# Side-chain swaps in a minibinder against the YjbR protein

A phenylalanine set among acidic side chains was the most distinctive residue of this site on the target, the YjbR protein from Hyphomicrobiales. A second helical stretch, rich in arginine, made up much of the remaining surface. An 84-residue minibinder faced the site with two helices. Every structure and binding effect described here was predicted by computation, not measured.

Target sequence: MATSPDDLRRIFLALPGVAESTHHGTMSFMVAKRFLGRIRDEDTVFALRCELDERDFLIEIEPEAFFTTDHYRGYPYVLIRLAAIDAERMAPLVERAWRMAAPKRLIASYDQARAAEG

Starting binder: ETVAELIDMLEGQEANLEKMIATFAILTEQLLAKFDRDVAAGKLTPKEGKEEKEKVRKIAIAYDKRLKRKLAAVRKAKAAAEGM

Here is the predicted structure of the unmutated complex.
Amino acid sequence: MATSPDDLRRIFLALPGVAESTHHGTMSFMVAKRFLGRIRDEDTVFALRCELDERDFLIEIEPEAFFTTDHYRGYPYVLIRLAAIDAERMAPLVERAWRMAAPKRLIASYDQARAAEG
Amino acid sequence: ETVAELIDMLEGQEANLEKMIATFAILTEQLLAKFDRDVAAGKLTPKEGKEEKEKVRKIAIAYDKRLKRKLAAVRKAKAAAEGM
């Protein structure tokens, strides 16, 4: 029921244009030079790009997994307790973050390839 | 700043809201399924599982309605701009 660093790599790197990087000495992910998120707190928390109203919804429905801090007030990120969410549930959130940051042409190409597949 | 630019912006907002509605439906179903697994694993009693699912459904229905109202407003604004 937990998401590991290897799970995060598998999920993020499956999306077009995503690259692993280092941000503040920790594992991070980017697309087209735009930040998607990074691991924190000794690999226990992941800070993920997320629209503010989506963040509020996630915290409301599942406060054991999702939270925020004053540091992130007004910034579009949600904090995720990796022990409280499995990879299956993490994957749609990561794709959502990617859609916020990825160039429109990359998203269109990805969606067209998926539509052609089935 | 042009009408064409406004329409392009509204089309982007429309597409984003459509994806949000679909994504959060998936996330809601996954969370409901998680509670069922928690009951099966003994992490929640059947009563606790039912209560958690009812809470999530109520919140998710409210959020879905909010997203659909935003989508309808964007579509209305787009139609108005296209008539200019």
């Amino acid at each position: 029921m937990a998401t590991s660093p290897d799970d995060l790599r598998r999920i993020f790197l499956a999306l077009p244009g995503v690259a692993e990087s280092t941000h503040h000495g920790t594992m991070s992910f980017m697309v087209a030079k735009r930040f998607l998120g990074r691991i924190r707190d000794e690999d226990t928390v992941f800070a993920l790009r997320c629209e503010l109203d989506e963040r509020d919804f996630l915290i409301e429905i599942e406060p054991e997994a999702f939270f925020t801090t004053d540091h992130y007030r007004g910034y579009p990120y949600v904090l995720i307790r990796l022990a409280a969410i499995d990879a299956e549930r993490m994957a749609p959130l990561v794709e959502r973050a990617w859609r916020m940051a990825a160039p429109k042409r990359l998203i269109a190409s990805y969606d067209q390839a998926r539509a052609a597949e089935g | 700043e042009t009408v064409a630019e406004l329409i392009d912006m509204l089309e982007g907002q429309e597409a984003n809201l459509e994806k949000m509605i679909a994504t959060f439906a998936i996330l809601t179903e996954q969370l409901l399924a998680k509670f069922d697994r928690d009951v099966a694993a003994g992490k929640l009693t059947p009563k606790e599982g039912k209560e958690e699912k009812e809470k999530v459904r109520k919140i998710a229905i409210a959020y879905d309605k909010r997203l659909k109202r935003k989508l309808a407003a964007v579509r209305k604004a787009k139609a108005a701009a296209e008539g200019m």

Each candidate was made from the reference, meaning the best design up to that point, and compared with it.

## Leucine 31 to asparagine and tyrosine 63 to lysine

The first candidate combined leucine 31 to asparagine with tyrosine 63 to lysine. In the starting binder, Leu31 on helix 1 rested against target Ile61 and Glu62, while Tyr63 on helix 2 lay against target Phe57 and hydrogen-bonded to Asp53.

The prediction for this candidate was far worse binding, and both swaps were dropped. It could not be placed reliably on the target, so its contacts were unknown. Lost nonpolar packing was a plausible cause, but neither swap could be blamed alone.

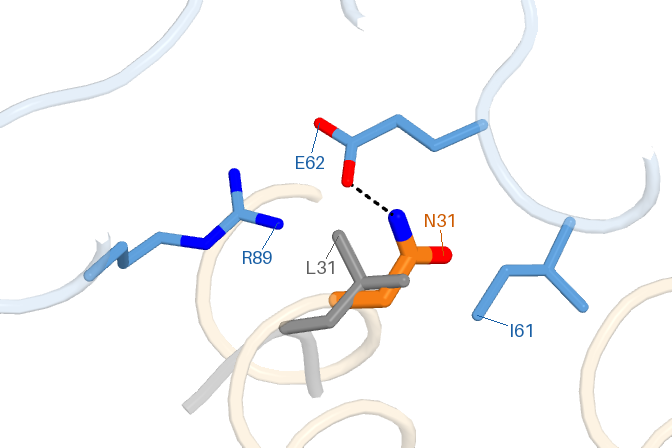
Binder leucine 31 to asparagine, with the old side chain in gray, the new one in orange, and target Ile61, Glu62 and Arg89 in blue. Only one of the repeated predictions is pictured each time, with dashes for its possible hydrogen bonds; the text counts only contacts that most of the models share.

## Lysine 19 to serine

This swap changed lysine 19 to serine on binder helix 1. The lysine had leaned on target Arg99, bringing like charges close together.

Once the swap was made, the binder was expected to grip far more tightly, and this candidate became the reference. Ser19 hydrogen-bonded to target Arg96. Elsewhere, binder Thr23 met target Pro92 and binder Tyr63 hydrogen-bonded to target Glu60, although some packing against target Glu54, Phe57 and Leu58 was lost. The gain probably came from removing a positive charge beside the target's arginines, perhaps helped by the serine's hydrogen bond.

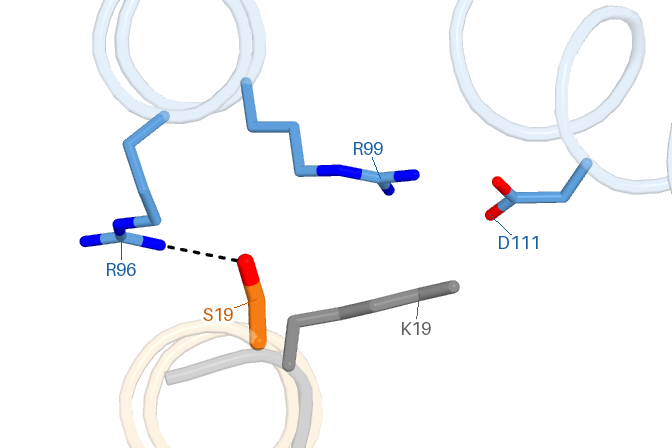
Binder lysine 19 to serine, with target Arg96, Arg99 and Asp111.

## Isoleucine 26 to glutamate

Further along helix 1, this candidate changed isoleucine 26 to glutamate. The isoleucine had only grazed target Pro92.

The swap was predicted to be affinity-lowering and was not kept. Glu26 made fuller contact with target Pro92, but a proline ring offers a carboxylate neither a countercharge nor a conventional hydrogen-bond donor. The cost of partly shielding that charge from water may have outweighed the added contact.

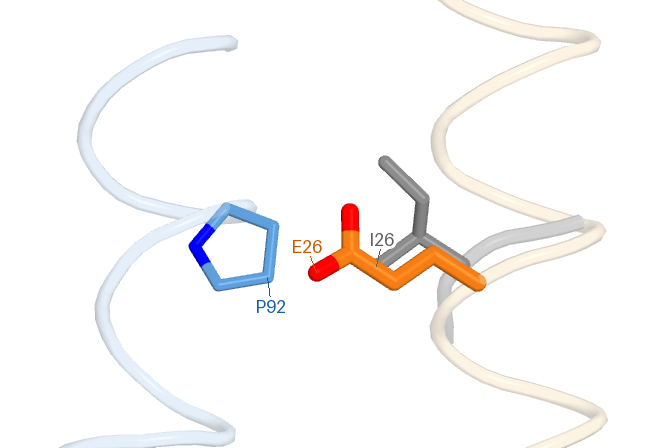
Binder isoleucine 26 to glutamate, with target Pro92.

## Leucine 31 to tryptophan

Changing leucine 31 to tryptophan put a large aromatic side chain where the binder's leucine had sat against target Ile61 and Glu62.

Against the target, the tryptophan form was modelled to perform far worse than the reference, which stayed in place. Trp31 touched target Ile61 but not Glu62. Binder Tyr63 lost its hydrogen bond to target Glu60, and new packing by binder Met20 and Val56 did not compensate. The rigid ring probably fitted this spot less well than leucine.

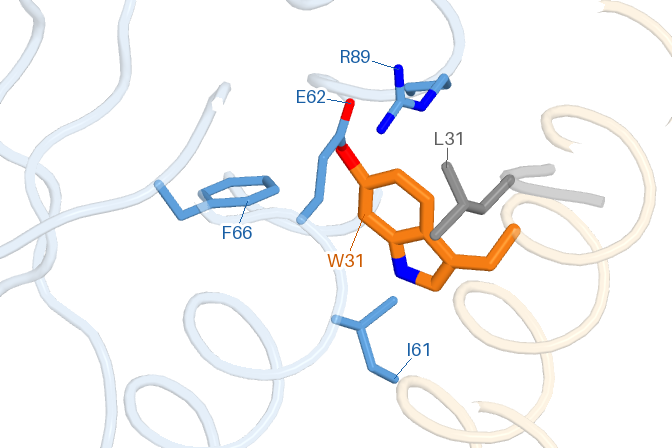
Binder leucine 31 to tryptophan, with target Ile61, Glu62, Phe66 and Arg89.

## Leucine 31 to lysine

The swap of leucine 31 to lysine placed a flexible, charged side chain at the same contact with target Ile61 and Glu62.

For this candidate, the computed result was far worse binding, and the leucine stayed. Lys31 formed a salt bridge with target Glu64, and binder Arg66 formed another with target Asp53, but the leucine's packing was gone. Salt bridges near solvent often contribute little, which may explain why they failed to replace a fitted hydrophobic contact.

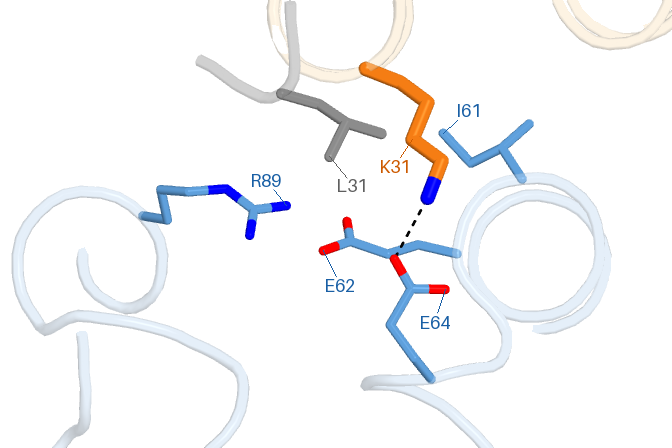
Binder leucine 31 to lysine, with target Ile61, Glu62, Glu64 and Arg89.

## Leucine 27 to aspartate and glutamine 30 to methionine

This candidate paired leucine 27 to aspartate with glutamine 30 to methionine, both on helix 1. Binder Leu27 had covered target Pro92 and Leu93. Binder Gln30 had hydrogen-bonded to the backbone of target Glu88 and lain along Arg89.

With both swaps made, the predicted grip was looser than that of the reference, and neither was carried forward. Asp27 touched target Phe57 and Leu58 and formed a salt bridge with Arg96, but it also sat near the negative charge of target Glu54. Met30 contacted target Glu88 and Arg89 without the backbone hydrogen bond, and binder Asp8 and Asn16 lost their polar links to the target. Charge in a nonpolar patch and the missing hydrogen bonds were both plausible costs, which this pairing could not separate.

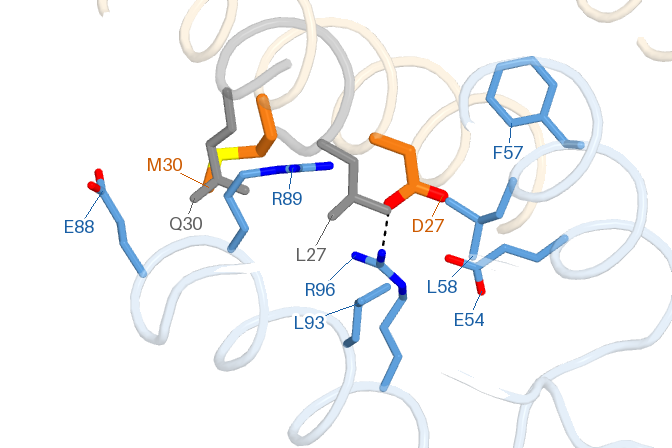
Binder leucine 27 to aspartate and glutamine 30 to methionine, with target Glu54, Phe57, Leu58, Glu88, Arg89, Leu93 and Arg96.

## Threonine 28 to serine

Changing threonine 28 to serine removed a methyl group from a helix 1 residue that just brushed target Phe57.

The calculation classed the swap as affinity-lowering, so the threonine remained. Ser28 brushed target Phe57 in much the same way, and the local contacts did not explain the result. Binder Met20 shifted from target Arg96 to Glu54, and binder Tyr63 traded its hydrogen bond with target Glu60 for contact with Asp53, suggesting an indirect effect on how the helices sat.

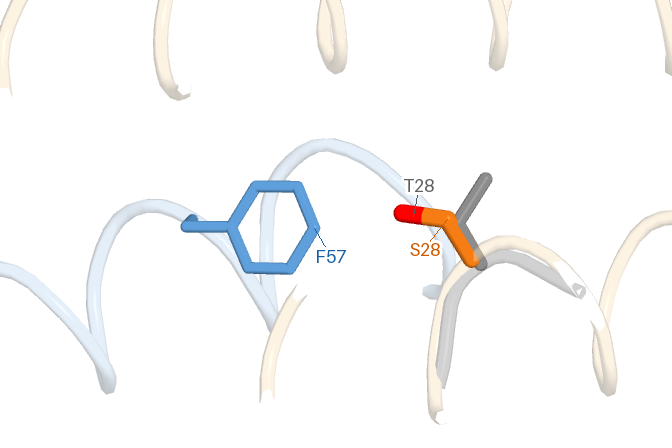
Binder threonine 28 to serine, with target Phe57.

## Lysine 55 to arginine

On binder helix 2, this candidate changed lysine 55 to arginine. The lysine had made no lasting contact with the target.

The arginine form was predicted to perform better against the target and became the reference, with Ser19 retained. Arg55 hydrogen-bonded to the backbone of target Glu60 and Ile61, and neighbouring binder Val56 settled against that same isoleucine, while binder Thr23 left target Pro92. Arginine's longer reach and broad hydrogen-bonding tip may have let it engage backbone carbonyls that lysine did not hold.

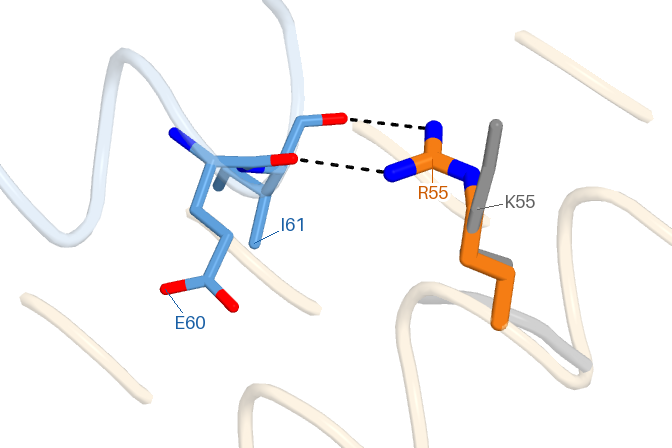
Binder lysine 55 to arginine, with target Glu60 and Ile61.

## Arginine 55 to threonine

The swap of arginine 55 to threonine put a short, neutral side chain in place of the one bonded to the backbone of target Glu60 and Ile61.

Here the modelled outcome was far worse binding, and the arginine was kept. Thr55 had no persistent target contact, and binder Val56 came away from target Ile61, although a few contacts formed elsewhere. Loosening of this part of helix 2 may have mattered in this reference, as may threonine's modest tendency to form helices.

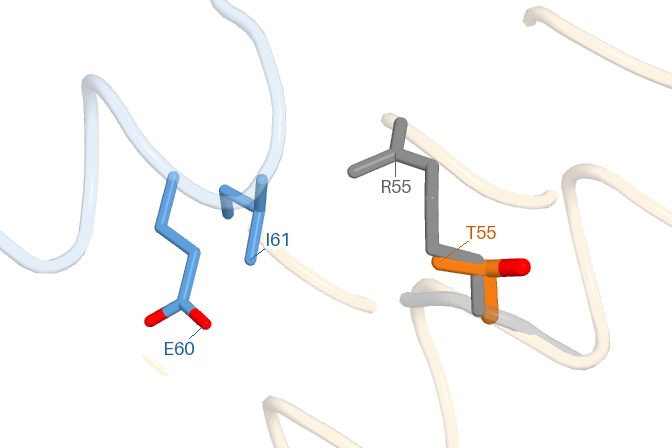
Binder arginine 55 to threonine, with target Glu60 and Ile61.

## Threonine 23 to lysine

This candidate changed threonine 23 to lysine on helix 1, where the threonine had rested against target Arg96.

Once lysine was in place, the binder was expected to hold the target far more loosely than the reference did, and the swap was dropped. Lys23 still touched target Arg96, and binder Ala60 gained contact with target Phe57. Since no contact was lost, the likeliest cause was the positive charge introduced beside an arginine.

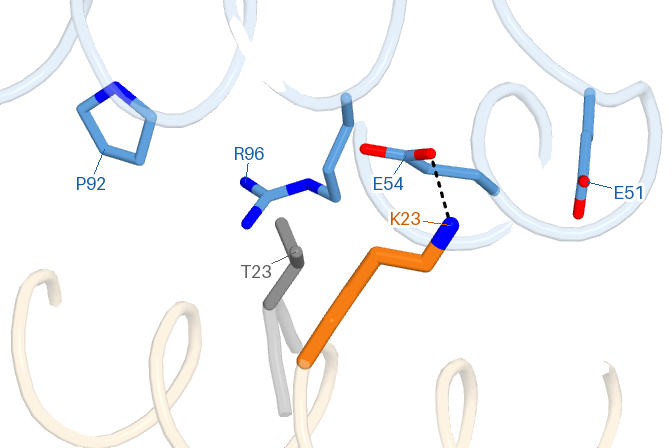
Binder threonine 23 to lysine, with target Glu51, Glu54, Pro92 and Arg96.

## Leucine 31 to glutamate

Changing leucine 31 to glutamate brought a negative charge to the binder position that had nestled against target Ile61 and Glu62.

The swap was computed to be strongly affinity-lowering, leaving the reference unchanged. Glu31 formed a salt bridge with target Arg89, but it lost target Ile61 and lay against the like-charged Glu62. Binder Ile26 and Leu27 also left target Pro92, and binder Gln30 lost its backbone hydrogen bond. Together with the other replacements at position 31, this suggested a need for a nonpolar side chain of about leucine's size.

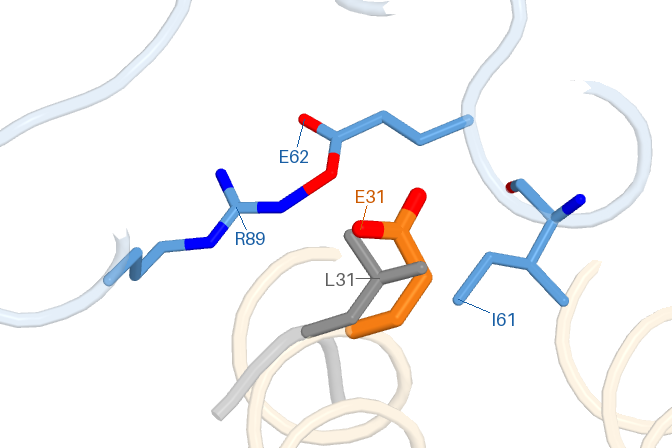
Binder leucine 31 to glutamate, with target Ile61, Glu62 and Arg89.

## Phenylalanine 24 to glycine and leucine 27 to valine

This candidate combined phenylalanine 24 to glycine with leucine 27 to valine on helix 1. Binder Phe24 had lain against target Glu54 and Phe57, and binder Leu27 against target Pro92 and Leu93.

Against the target, this form performed better in the prediction, and both swaps joined the reference. Gly24 only skimmed target Phe57, while Val27 kept the contact with target Leu93. Binder Ser19, Met20 and Ala60 gained packing against target Arg96, Glu54 and Phe57, respectively, though binder Met20 and Tyr63 lost other contacts.

Smaller side chains may have let the helices settle differently on the target. The contacts gave no clear explanation, however, and neither swap could be credited alone.

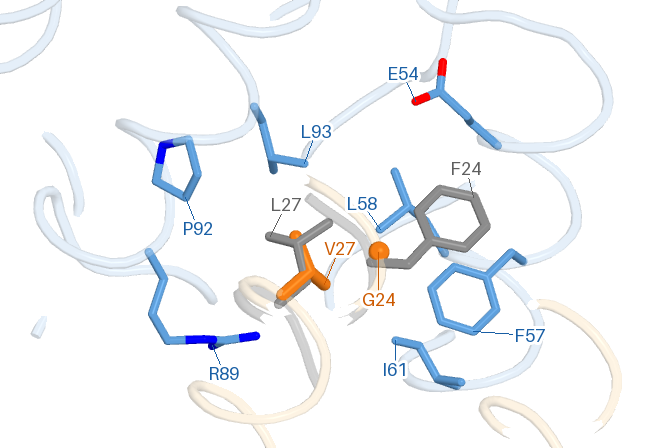
Binder leucine 27 to valine and phenylalanine 24 to glycine, with target Glu54, Phe57, Leu58, Ile61, Arg89, Pro92 and Leu93.

## Serine 19 to glutamine and glutamate 51 to lysine

The swaps here were serine 19 to glutamine and glutamate 51 to lysine. Binder Ser19 had touched and hydrogen-bonded to target Arg96, whereas the binder's own Glu51, on helix 2, had no regular partner on the target.

Predicted binding came out about the same, and the reference was retained. Gln19 lay against target Arg96 and Arg99 without the hydrogen bond, Lys51 stayed clear of the target, and binder Arg37 gained a salt bridge with target Asp86. Unless the swaps offset each other, this suggested that avoiding positive charge at position 19 mattered more than serine itself.

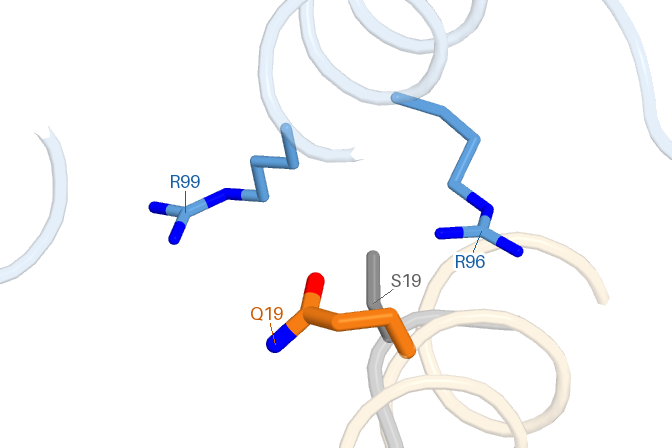
Binder serine 19 to glutamine, with target Arg96 and Arg99.

## Lysine 34 to tyrosine and isoleucine 59 to lysine

This candidate paired lysine 34 to tyrosine with isoleucine 59 to lysine. Binder Lys34 on helix 1 had made glancing contact with target Glu62 and Arg89, and binder Ile59 on helix 2 had spanned target Phe57, Glu60 and Ile61.

With these swaps, the binder was expected to grip about as tightly as the reference, and neither was adopted. Tyr34 met target Met1, Asp86 and Arg89. Lys59 lost target Phe57 but stayed against Glu60 and Ile61, adding a salt bridge to the glutamate. Lysine's hydrocarbon stem may have partly stood in for isoleucine, or a gain at one position may have hidden a loss at the other.

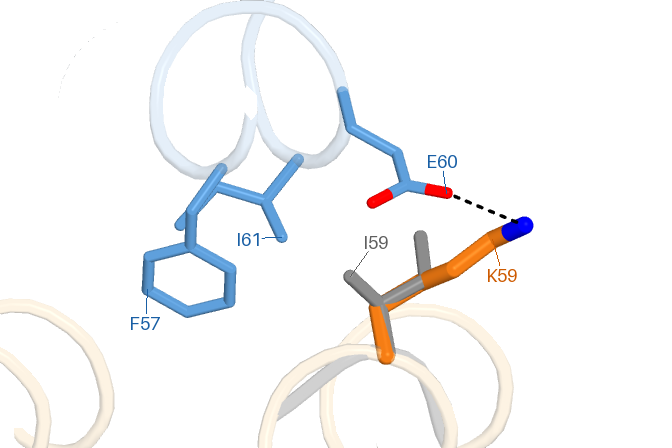
Binder isoleucine 59 to lysine, with target Phe57, Glu60 and Ile61.

## Threonine 23 to isoleucine

Changing threonine 23 to isoleucine kept a branched, uncharged side chain at the binder position touching target Arg96.

The swap was predicted to be affinity-preserving and was not carried forward. Ile23 reached target Pro92 and Glu95 as well as Arg96, with no evident benefit from the wider contact. Set beside the lysine result, this suggested that the position tolerated added bulk more readily than positive charge.

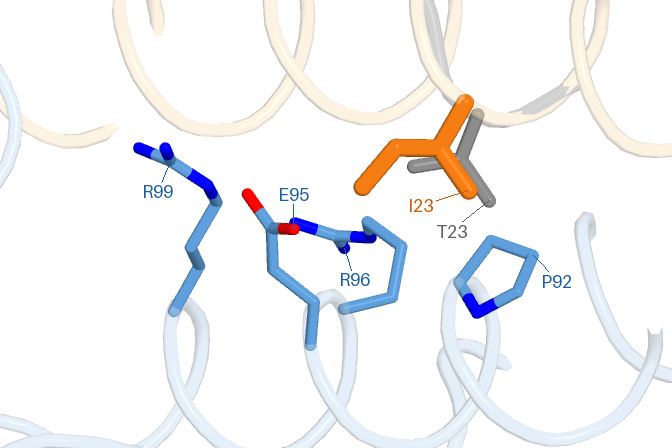
Binder threonine 23 to isoleucine, with target Pro92, Glu95, Arg96 and Arg99.

## Arginine 55 to aspartate

The swap of arginine 55 to aspartate reversed the charge of the binder residue hydrogen-bonded to the backbone of target Glu60 and Ile61.

The aspartate form was modelled to perform on a par with the reference, which was kept. Asp55 made no sustained target contact, much like threonine earlier, so the contacts did not explain their different outcomes. The reference had since acquired Gly24 and Val27 and may have depended less on the arginine, or threonine may have carried a penalty of its own.

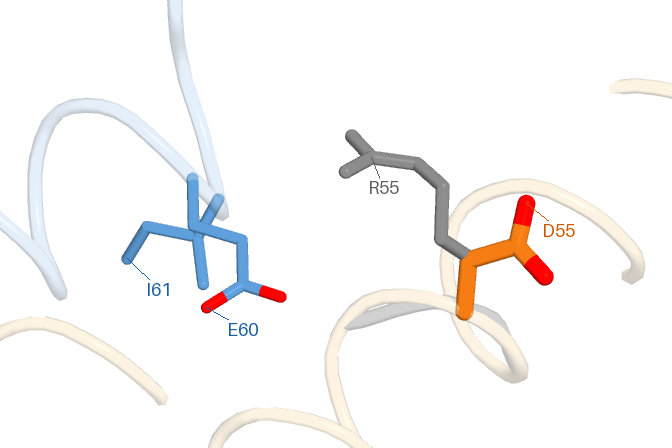
Binder arginine 55 to aspartate, with target Glu60 and Ile61.

## The best design and what the predictions favored

The best design carried lysine 19 to serine, phenylalanine 24 to glycine, leucine 27 to valine and lysine 55 to arginine. It was predicted to bind far better than the start, and its interface was modelled with confidence.

Final binder: ETVAELIDMLEGQEANLESMIATGAIVTEQLLAKFDRDVAAGKLTPKEGKEEKERVRKIAIAYDKRLKRKLAAVRKAKAAAEGM

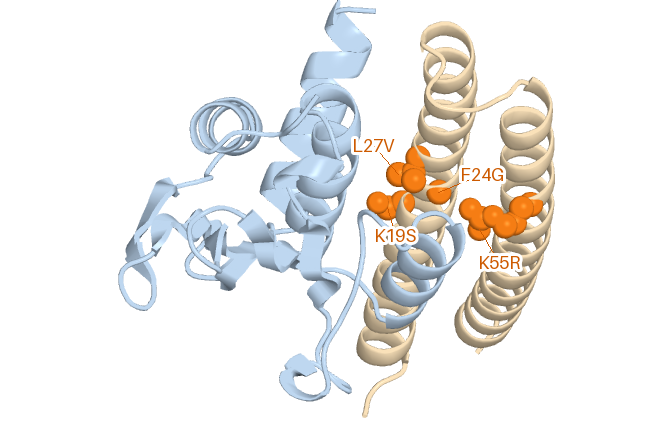
The whole final complex, with the target in pale blue, the binder in pale orange and the side chains that differ from the start as orange spheres.

The predictions favored a nonpolar centre with moderately sized side chains. Binder Leu31 against target Ile61 and Glu62 was the clearest preference. Binder Ile26 and Val27 covered target Pro92 and Leu93, with Val27 and Gly24 favored as a pair. On helix 2, Val56, Ile59, Ala60 and Tyr63 covered the patch around target Phe57 and Ile61, although lysine at binder position 59 was tolerated alongside Tyr34.

Polar links surrounded this centre, joining binder Asp8 to target Lys104, binder Asn16 to target Glu51 and Arg96, binder Gln30 to the backbone of target Glu88, and binder Lys70 to target Asp53. None of these was tested alone. Arginine at binder position 55 was favored over lysine and threonine, but aspartate matched it in the final background.

Beside target Arg96 and Arg99, the predictions favored uncharged binder residues: serine or glutamine at 19, and threonine or isoleucine at 23. They argued against lysine at either position, glutamate at 26, serine at 28, aspartate at 27 combined with methionine at 30, and a charged or oversized residue at 31, even when it brought a new salt bridge.